Scientist: The target is the endoribonuclease YbeY from Pseudomonadota, and the binder is a nanobody, numbered sequentially along its chain.

Target sequence: MHLILNNFKSSKFIKLSKAEILNIVEEVLKTVEYKFTKNHQLNLSFVSSEEMKLLNKTYRNKDKPTNVLSFEMPKNFPVGDEKTLIGEIALCEEIIYEESKKYKKIFENRLKHMIIHGLLHLIGFDHVNKDEGNKMESVEKKIMKSISAGDPY

Starting nanobody: QVQLQESGGGLVQAGGSLRLSCAASGNWHGVLVTGWYRQAPGKERELVASILRLRLAMYADSVKGRFTISRDNAKNTVYLQMNSLKPEDTAVYYCAAARVKPKDGDGQVEPEFEYWGQGTQVTVSS

This is the structural model for those sequences.
Amino acid sequence: MHLILNNFKSSKFIKLSKAEILNIVEEVLKTVEYKFTKNHQLNLSFVSSEEMKLLNKTYRNKDKPTNVLSFEMPKNFPVGDEKTLIGEIALCEEIIYEESKKYKKIFENRLKHMIIHGLLHLIGFDHVNKDEGNKMESVEKKIMKSISAGDPY
Amino acid sequence: QVQLQESGGGLVQAGGSLRLSCAASGNWHGVLVTGWYRQAPGKERELVASILRLRLAMYADSVKGRFTISRDNAKNTVYLQMNSLKPEDTAVYYCAAARVKPKDGDGQVEPEFEYWGQGTQVTVSS
Repeated sequence: MHLILNNFKSSKFIKLSKAEILNIVEEVLKTVEYKFTKNHQLNLSFVSSEEMKLLNKTYRNKDKPTNVLSFEMPKNFPVGDEKTLIGEIALCEEIIYEESKKYKKIFENRLKHMIIHGLLHLIGFDHVNKDEGNKMESVEKKIMKSISAGDPY
Repeated sequence: QVQLQESGGGLVQAGGSLRLSCAASGNWHGVLVTGWYRQAPGKERELVASILRLRLAMYADSVKGRFTISRDNAKNTVYLQMNSLKPEDTAVYYCAAARVKPKDGDGQVEPEFEYWGQGTQVTVSS
């Protein structure tokens, strides 16, 4: 599968490599039995608090930044014939850093959790009700354990 | 809703350049991704280039290095600069856009509607 990272090298806090992020993404997809090929693509964008606030306002009508936004794409649009775009995830490292301090988590582990969380949303997991939330949290814990990133909850 | 109108097509010699424009009217606010597709006679419609709100651009391999997509959110317009044109670029070029809406819960958006223009002919002569 193909991973596209935007604004990754300009990060103040991120010490993960592209290869490490790709391994996390593939571990999520394998764990939930989501079949993927070399033609599948995922886009991750690292955005400022200002950019996240604008995105959150534009697409969710909430005039504040958030930690992660997940953008589902139409099934066949707008990716080339040879590639399938799973979706786009916007990550706000400033908010994730603040949350890591608030919840007493290592920043890199909080970041890994937010990547997993955003990706699970793209492929059909949700927190709408208690049962779906419990299932998603259980999967997140399993994946976090398998990558030695601690307990996210 | 969103209405799309292409312009800038025409006849050009191989090696030449054209700039396609796609003007949008209606509620552009929720448009996440826009792009250009093309359809040559007897062939399936194929993606040429797309651009997301965050300005991430994606290109078909056949046009990389020759075509540039750009997006002007203030004017609700998307552009395709086509350089070094070849006869195999001859096609009807369509502008397309995808609008998204909030999904329940926590930081999610999902597809709502897709919109297509009527197309503009590009003909590249040898």

Where does it sit?

Colleague: Across the target's helix bearing Tyr59, the strand around Ser70 and the loop containing Phe77, reaching to His121. All structures and binding effects here are computed, not measured.

Scientist: Our first reference is the starting nanobody. One variant changes its glycine 30 to phenylalanine, alanine 97 to valine and lysine 103 to tyrosine. Gly30 and Ala97 graze target Tyr59 and Phe77, respectively; Lys103 hydrogen-bonds to Arg60 through its backbone and salt-bridges Glu72. What's the likely effect?

Colleague: Likely a loss in binding. No reliable pose emerges. Tyrosine cannot form that salt bridge, but any of the replacements could be responsible.

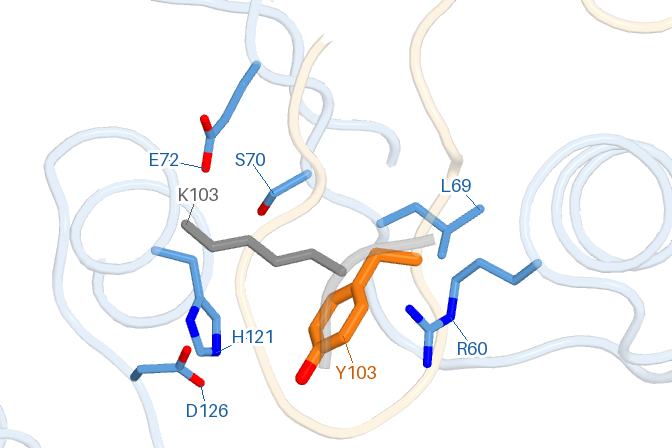
Lysine 103 to tyrosine, overlaid on the reference pose near target Arg60, Glu72 and His121, with the old side chain gray, the new orange and target residues blue. Dashes in these pictures mark polar contacts in a single prediction; only those that persist from model to model count as bonds in the text.

Scientist: How would you classify serine 50 to lysine with lysine 103 to phenylalanine? Ser50 rests against target Pro78, and Lys103 pairs with Glu72.

Colleague: Affinity-reducing, by prediction, with the pose again uncertain. Removing the lysine's charge may matter, as may fitting a long side chain beside target Pro78.

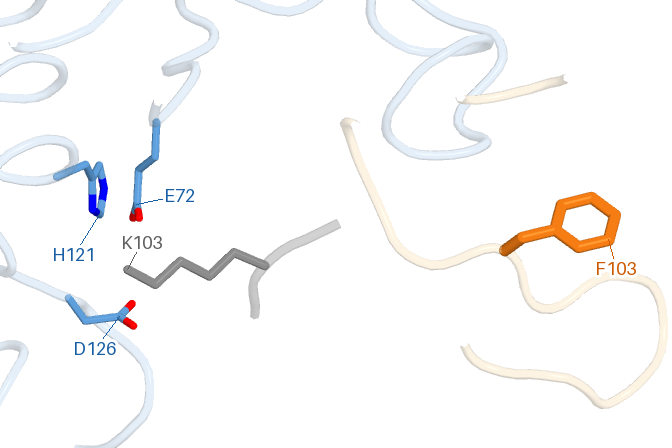
Lysine 103 to phenylalanine, overlaid on the reference pose near target Glu72, His121 and Asp126.

Scientist: Does serine 50 to tyrosine with glutamate 110 to arginine weaken or strengthen the association? Ser50 meets target Pro78, while Glu110 lies near the like-charged Glu72.

Colleague: It's predicted to weaken it, leaving no dependable pose. Arginine should relieve the repulsion, so the bulky tyrosine is suspect, though neither is tested alone.

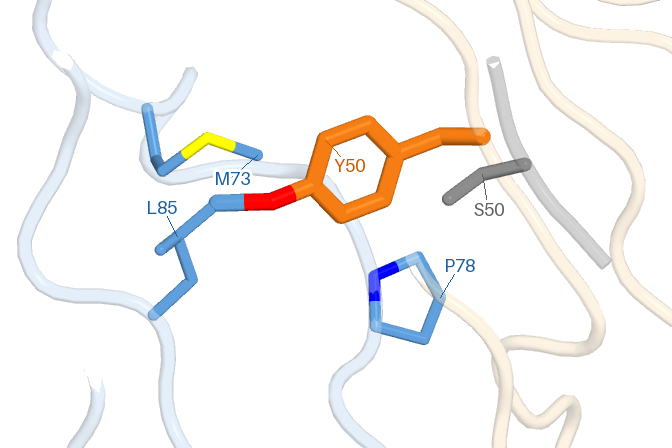
Serine 50 to tyrosine, with target Met73, Pro78 and Leu85.

Scientist: What about serine 50 to histidine and alanine 97 to asparagine, which sit against target Pro78 and just within reach of Phe77?

Colleague: Likely a large loss in binding. The placement is unresolved, so contacts offer no explanation.

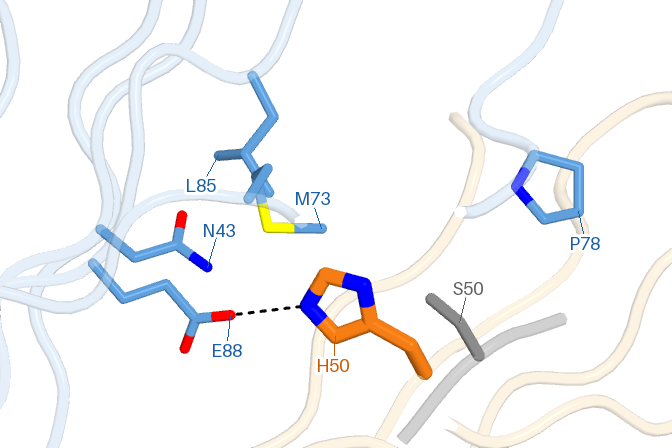
Serine 50 to histidine, with target Met73, Pro78, Leu85 and Glu88.

Scientist: Classify alanine 96 to tyrosine, aspartate 106 to tyrosine and proline 111 to methionine. Ala96 touches target Phe77, Asp106 hydrogen-bonds to His117 and His121, and Pro111 lies against Glu72 and Pro74.

Colleague: Neutral in the predictions, so the reference stays. Tyr96 finds no lasting contact, Tyr106 leans on target His121 and His127, and Met111 keeps Pro74. New packing may offset the lost hydrogen bonds.

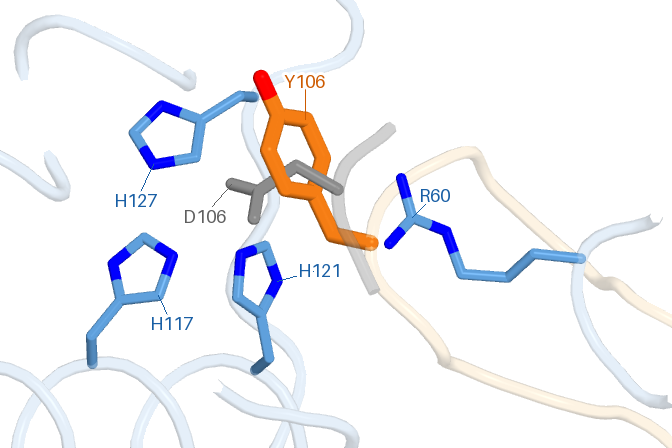
Aspartate 106 to tyrosine, with target Arg60, His117, His121 and His127.

Scientist: Take valine 33 to arginine, leucine 56 to lysine and alanine 98 to lysine. Val33 contacts target Phe77 and Pro78, Leu56 contacts Asn43, and Ala98 contacts Pro74 and Phe77. Weaker or stronger?

Colleague: Much weaker, as modelled, with no trustworthy pose. Long, charged side chains probably suit this largely nonpolar surface poorly, since burying charge is costly.

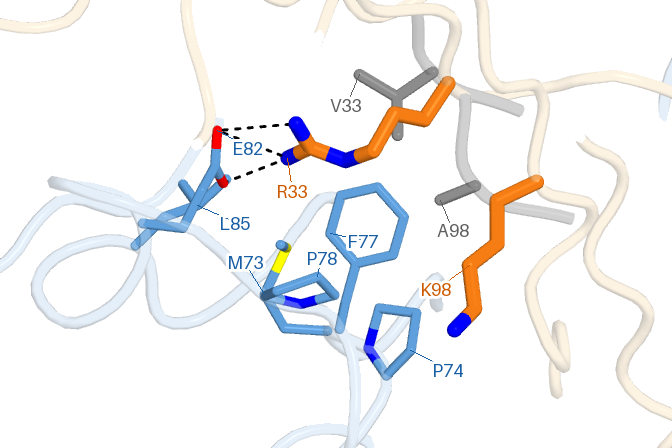
Valine 33 to arginine and alanine 98 to lysine, with target Met73, Pro74, Phe77 and Pro78.

Scientist: What's the likely effect of serine 50 to aspartate, beside target Pro78, with glutamate 110 to asparagine, near Glu72?

Colleague: Likely a large loss in binding, without a settled pose. Every Ser50 replacement so far is larger or charged and accompanies a loss, suggesting a snug site, though each has a companion edit.

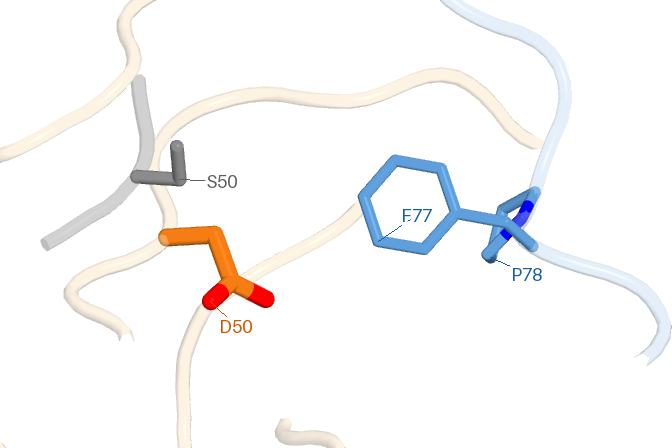
Serine 50 to aspartate, with target Phe77 and Pro78.

Scientist: How would you class leucine 32 to asparagine, glycine 105 to arginine and glutamate 114 to leucine? Leu32 touches target Tyr59 and Phe71, Gly105's backbone bonds to Arg60, and Glu114 touches Pro74 and Phe77.

Colleague: Predicted to be affinity-reducing. Asn32 keeps only target Tyr59, Leu114 meets Asn76 and Phe77, and Arg105 merely brushes Arg60 and nearby histidines. Binder Asp106 and Gln108 also lose hydrogen bonds, so the CDR3 turn may depend on glycine's flexibility.

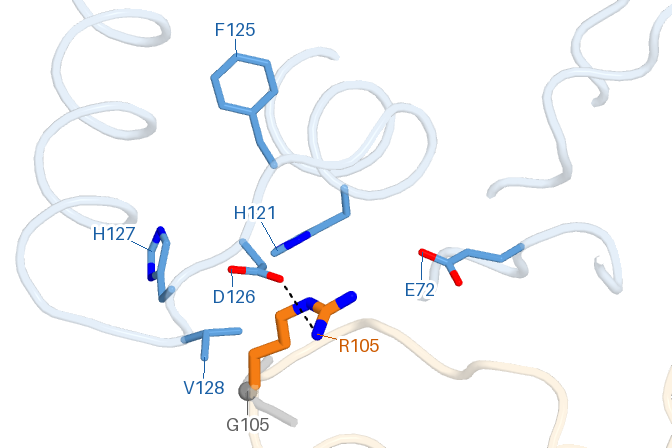
Glycine 105 to arginine, with target His121, Asp126 and His127.

Scientist: Does histidine 29 to aspartate with valine 109 to isoleucine weaken or strengthen the association? His29 skims target Thr58 and Tyr59. Val109 nestles against Tyr59, Arg60 and Phe71, with backbone hydrogen bonds to Ser70 and Glu72.

Colleague: It's predicted to strengthen it greatly, and this variant becomes the reference. Asp29 stays peripheral, while Ile109 retains valine's contacts and reaches target Leu69 in this model. Its extra carbon plausibly fills the pocket while preserving the strand-like pairing, though Asp29 may contribute too.

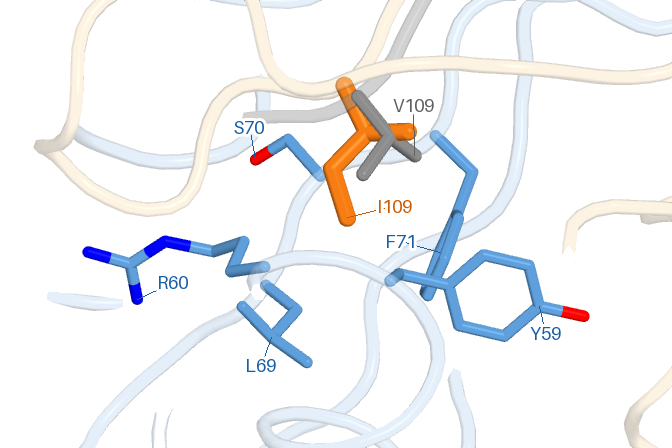
Valine 109 to isoleucine, with target Tyr59, Arg60, Leu69, Ser70 and Phe71.

Scientist: What about leucine 52 to threonine, aspartate 106 to serine and glutamate 110 to lysine? Leu52 touches target Met73 and Glu88, Asp106 bonds to His117 and His121, and Glu110 neighbours Glu72.

Colleague: Likely a gain in binding, and all three carry into the new reference. Thr52 hydrogen-bonds to target Glu88, Ser106's backbone bonds to Arg60, and Lys110 rests against Glu72. A hydroxyl for one glutamate and less repulsion from the other may explain it. Binder Lys103 loses its salt bridge, so that appears dispensable here.

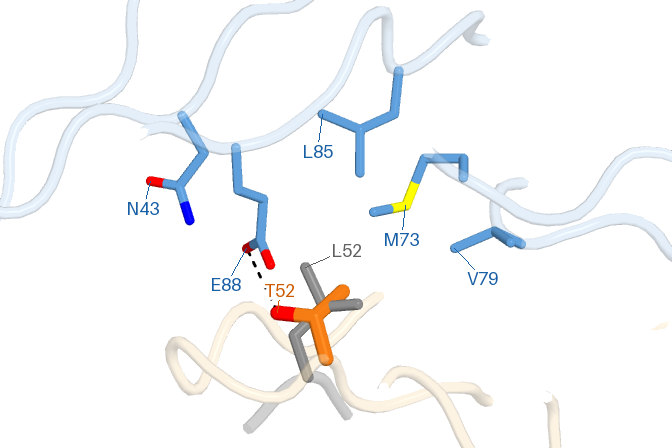
Leucine 52 to threonine, with target Met73, Leu85 and Glu88.

Scientist: Classify leucine 56 to asparagine, glycine 107 to proline and proline 111 to phenylalanine. Leu56 now contacts target Ile4, Asn43 and Leu85, Gly107 pairs with Ser70's backbone, and Pro111 covers Glu72, Met73 and Pro74.

Colleague: Strongly affinity-reducing, by prediction. Asn56 trades target Ile4 and Leu85 for hydrogen bonds to Asn6 and Glu88. Pro107 keeps the Ser70 bond and adds Leu69 and His121, while Phe111 touches Tyr59 and Pro74. The new contacts apparently don't repay the lost fit.

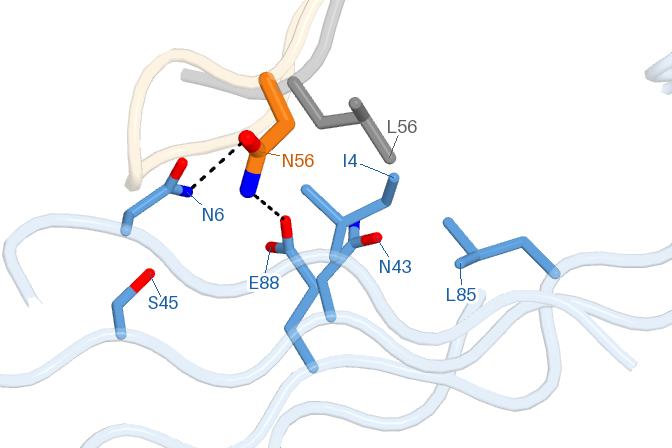
Leucine 56 to asparagine, with target Ile4, Asn6, Asn43, Leu85 and Glu88.

Scientist: Pair alanine 98 to tyrosine with proline 111 to phenylalanine. Ala98 touches target Pro74 and Phe77, and Pro111 spans Glu72 to Pro74. Weaker or stronger?

Colleague: Far weaker, in the prediction. Each ring retains only target Pro74, and binder Val33 and Tyr37 lose contacts with the same loop. The added bulk may push it away.

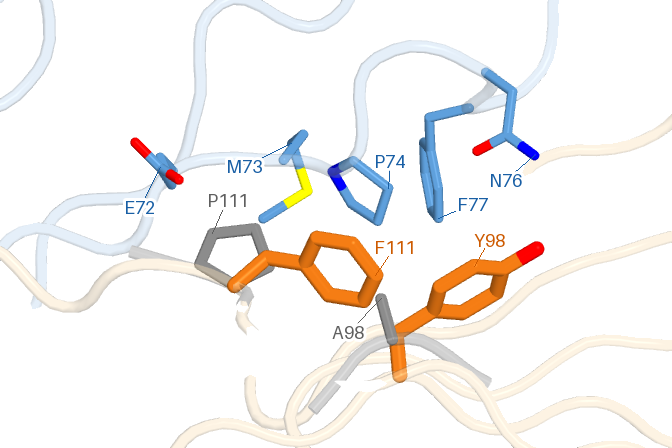
Proline 111 to phenylalanine and alanine 98 to tyrosine, with target Met73, Pro74 and Phe77.

Scientist: What's the likely effect of leucine 56 to asparagine with alanine 98 to tyrosine, at the target's Ile4–Leu85 patch and its Pro74–Phe77 loop?

Colleague: Likely a loss in binding. Asn56 again swaps nonpolar contacts for hydrogen bonds. Tyr98 keeps target Pro74 and Phe77, but binder Tyr37 loses Phe77 and its bond to Pro78. The milder decline hints that Phe111 adds to the two preceding losses.

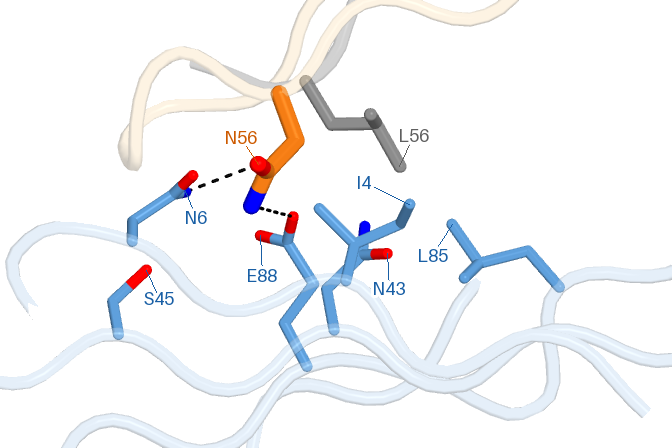
Leucine 56 to asparagine, with target Ile4, Asn6, Leu85 and Glu88.

Scientist: Classify glycine 30 to phenylalanine, glycine 107 to tyrosine and isoleucine 109 to tryptophan. Gly30 grazes target Thr58 and Tyr59, Gly107 bonds to Ser70, and Ile109 occupies the Tyr59–Phe71 pocket.

Colleague: Expected to be sharply affinity-reducing. Phe30 remains marginal, Tyr107 only skims target Ser70 and Phe71, and Trp109 moves to Pro74. The backbone pairing disappears, probably because the rings are too large to fit along that strand.

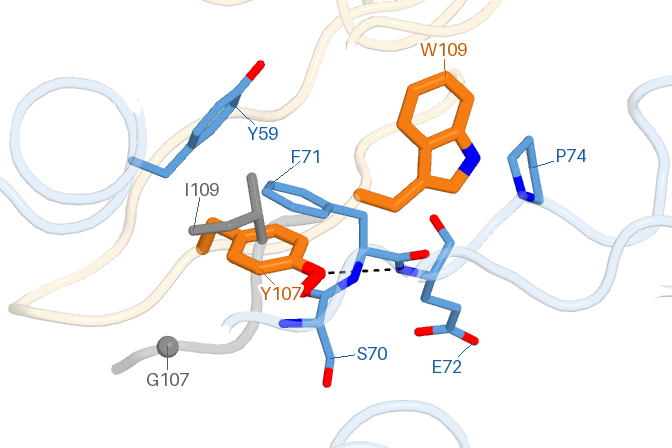
Isoleucine 109 to tryptophan and glycine 107 to tyrosine, with the old binder overlaid on the new pose near target Tyr59, Ser70, Phe71 and Pro74.

Scientist: Does methionine 58 to asparagine with proline 111 to phenylalanine weaken or strengthen the association? Met58 touches target Val79 and Leu85; Pro111 lies along Glu72 to Pro74.

Colleague: It's predicted to weaken it greatly. The binder shifts, Asn58 keeps only target Val79, and Phe111 has no stable partner. Methionine at 111 appeared tolerated earlier, so the trouble may be ring bulk more than losing proline.

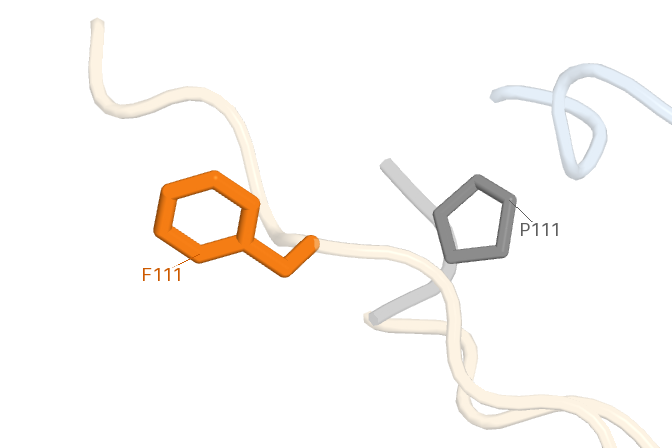
Proline 111 to phenylalanine, with the old binder overlaid on the new pose and no target residue close enough to draw.

Scientist: What about glycine 107 to tyrosine and proline 111 to lysine, which hold target Ser70 and the Glu72–Pro74 stretch?

Colleague: Likely a large loss in binding. The pose moves: Tyr107 bonds to the backbone of target Tyr59 and Arg60 instead of Ser70, and Lys111 hardly reaches Pro74 and Phe77. CDR3 seems to slip out of register.

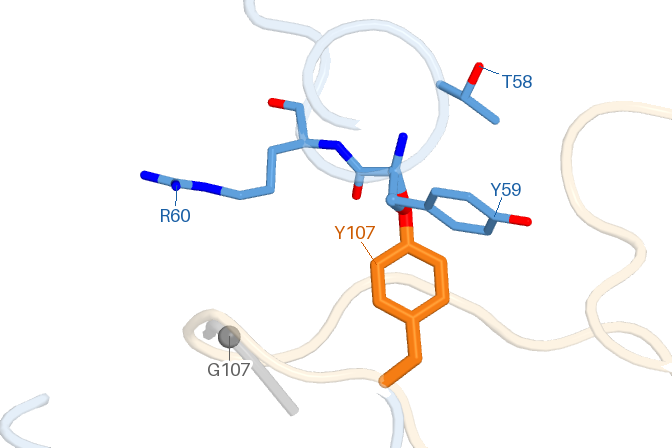
Glycine 107 to tyrosine, with the old binder overlaid on the new pose near target Thr58, Tyr59 and Arg60.

Scientist: How would you classify isoleucine 109 to glutamine with glutamate 114 to histidine? Ile109 sits between target Tyr59 and Phe71; Glu114 now hydrogen-bonds to Asn76 and touches Phe77.

Colleague: Affinity-reducing, as computed. Gln109 makes no persistent contact, and His114 touches the same residues without the hydrogen bonds. A polar amide probably suits the aromatic pocket poorly.

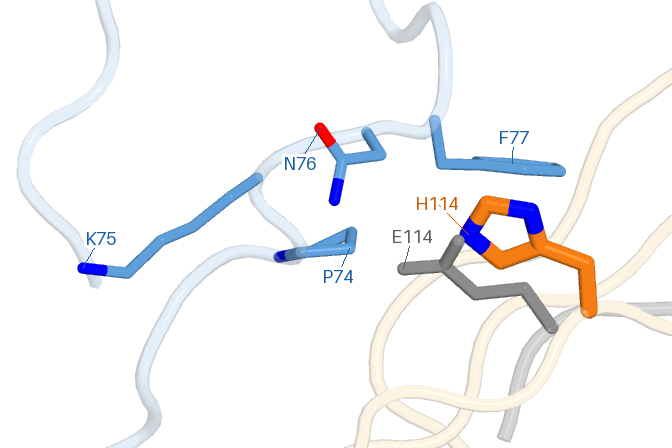
Glutamate 114 to histidine, with target Pro74, Asn76 and Phe77.

Scientist: Take glycine 30 to leucine, leucine 32 to isoleucine and glutamine 108 to tyrosine. Gly30 skims target Thr58 and Tyr59, Leu32 touches Tyr59 and Phe71, and Gln108 bonds to Glu72 and His121's backbone. Weaker or stronger?

Colleague: Weaker, by prediction. Leu30 gains target Thr58, but Ile32 loses Phe71, and Tyr108 keeps the Glu72 bond while losing the one to His121. Binder Val31's bond to Tyr59 also goes. These small losses may add up.

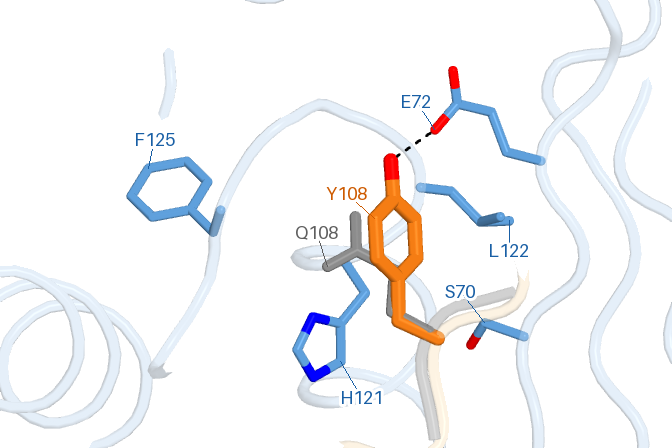
Glutamine 108 to tyrosine, with target Ser70, Glu72 and His121.

Scientist: Which design comes out best overall?

Colleague: The reference carrying histidine 29 to aspartate, leucine 52 to threonine, aspartate 106 to serine, valine 109 to isoleucine and glutamate 110 to lysine. It is predicted to bind far better than the start, with a confidently modelled interface.

Final sequence: QVQLQESGGGLVQAGGSLRLSCAASGNWDGVLVTGWYRQAPGKERELVASITRLRLAMYADSVKGRFTISRDNAKNTVYLQMNSLKPEDTAVYYCAAARVKPKDGSGQIKPEFEYWGQGTQVTVSS

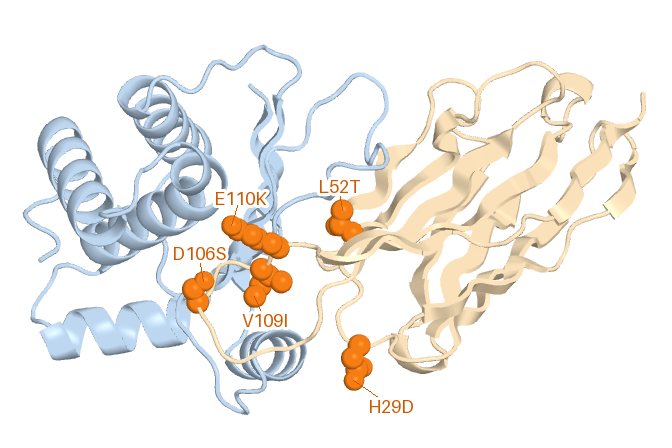
The final complex, target pale blue and binder pale orange, with side chains that differ from the start as orange spheres.

Scientist: So what does this target want from a binder?

Colleague: The predictions favor a CDR3 whose backbone pairs with target Ser70 and Glu72, using glycine at binder position 107 and a branched aliphatic residue, preferably isoleucine, at 109. They favor binder Leu32 against target Tyr59 and Phe71, and compact Val33, Ser50, Ala98 and Pro111 along the target's Met73–Val79 stretch, with binder Tyr37 and Trp116 against its Phe77.

Nonpolar binder residues at 56 and 58 suit target Leu85. A hydroxyl at 52 suits target Glu88, lysine at 110 suits Glu72, and glutamate at 114 suits Asn76. Because the replacements come in groups, these individual preferences are inferences. The predictions argue against large rings at binder positions 98, 107, 109 and 111, bulk or charge at 33 and 50, and trading nonpolar packing for an amide at 56 or 109.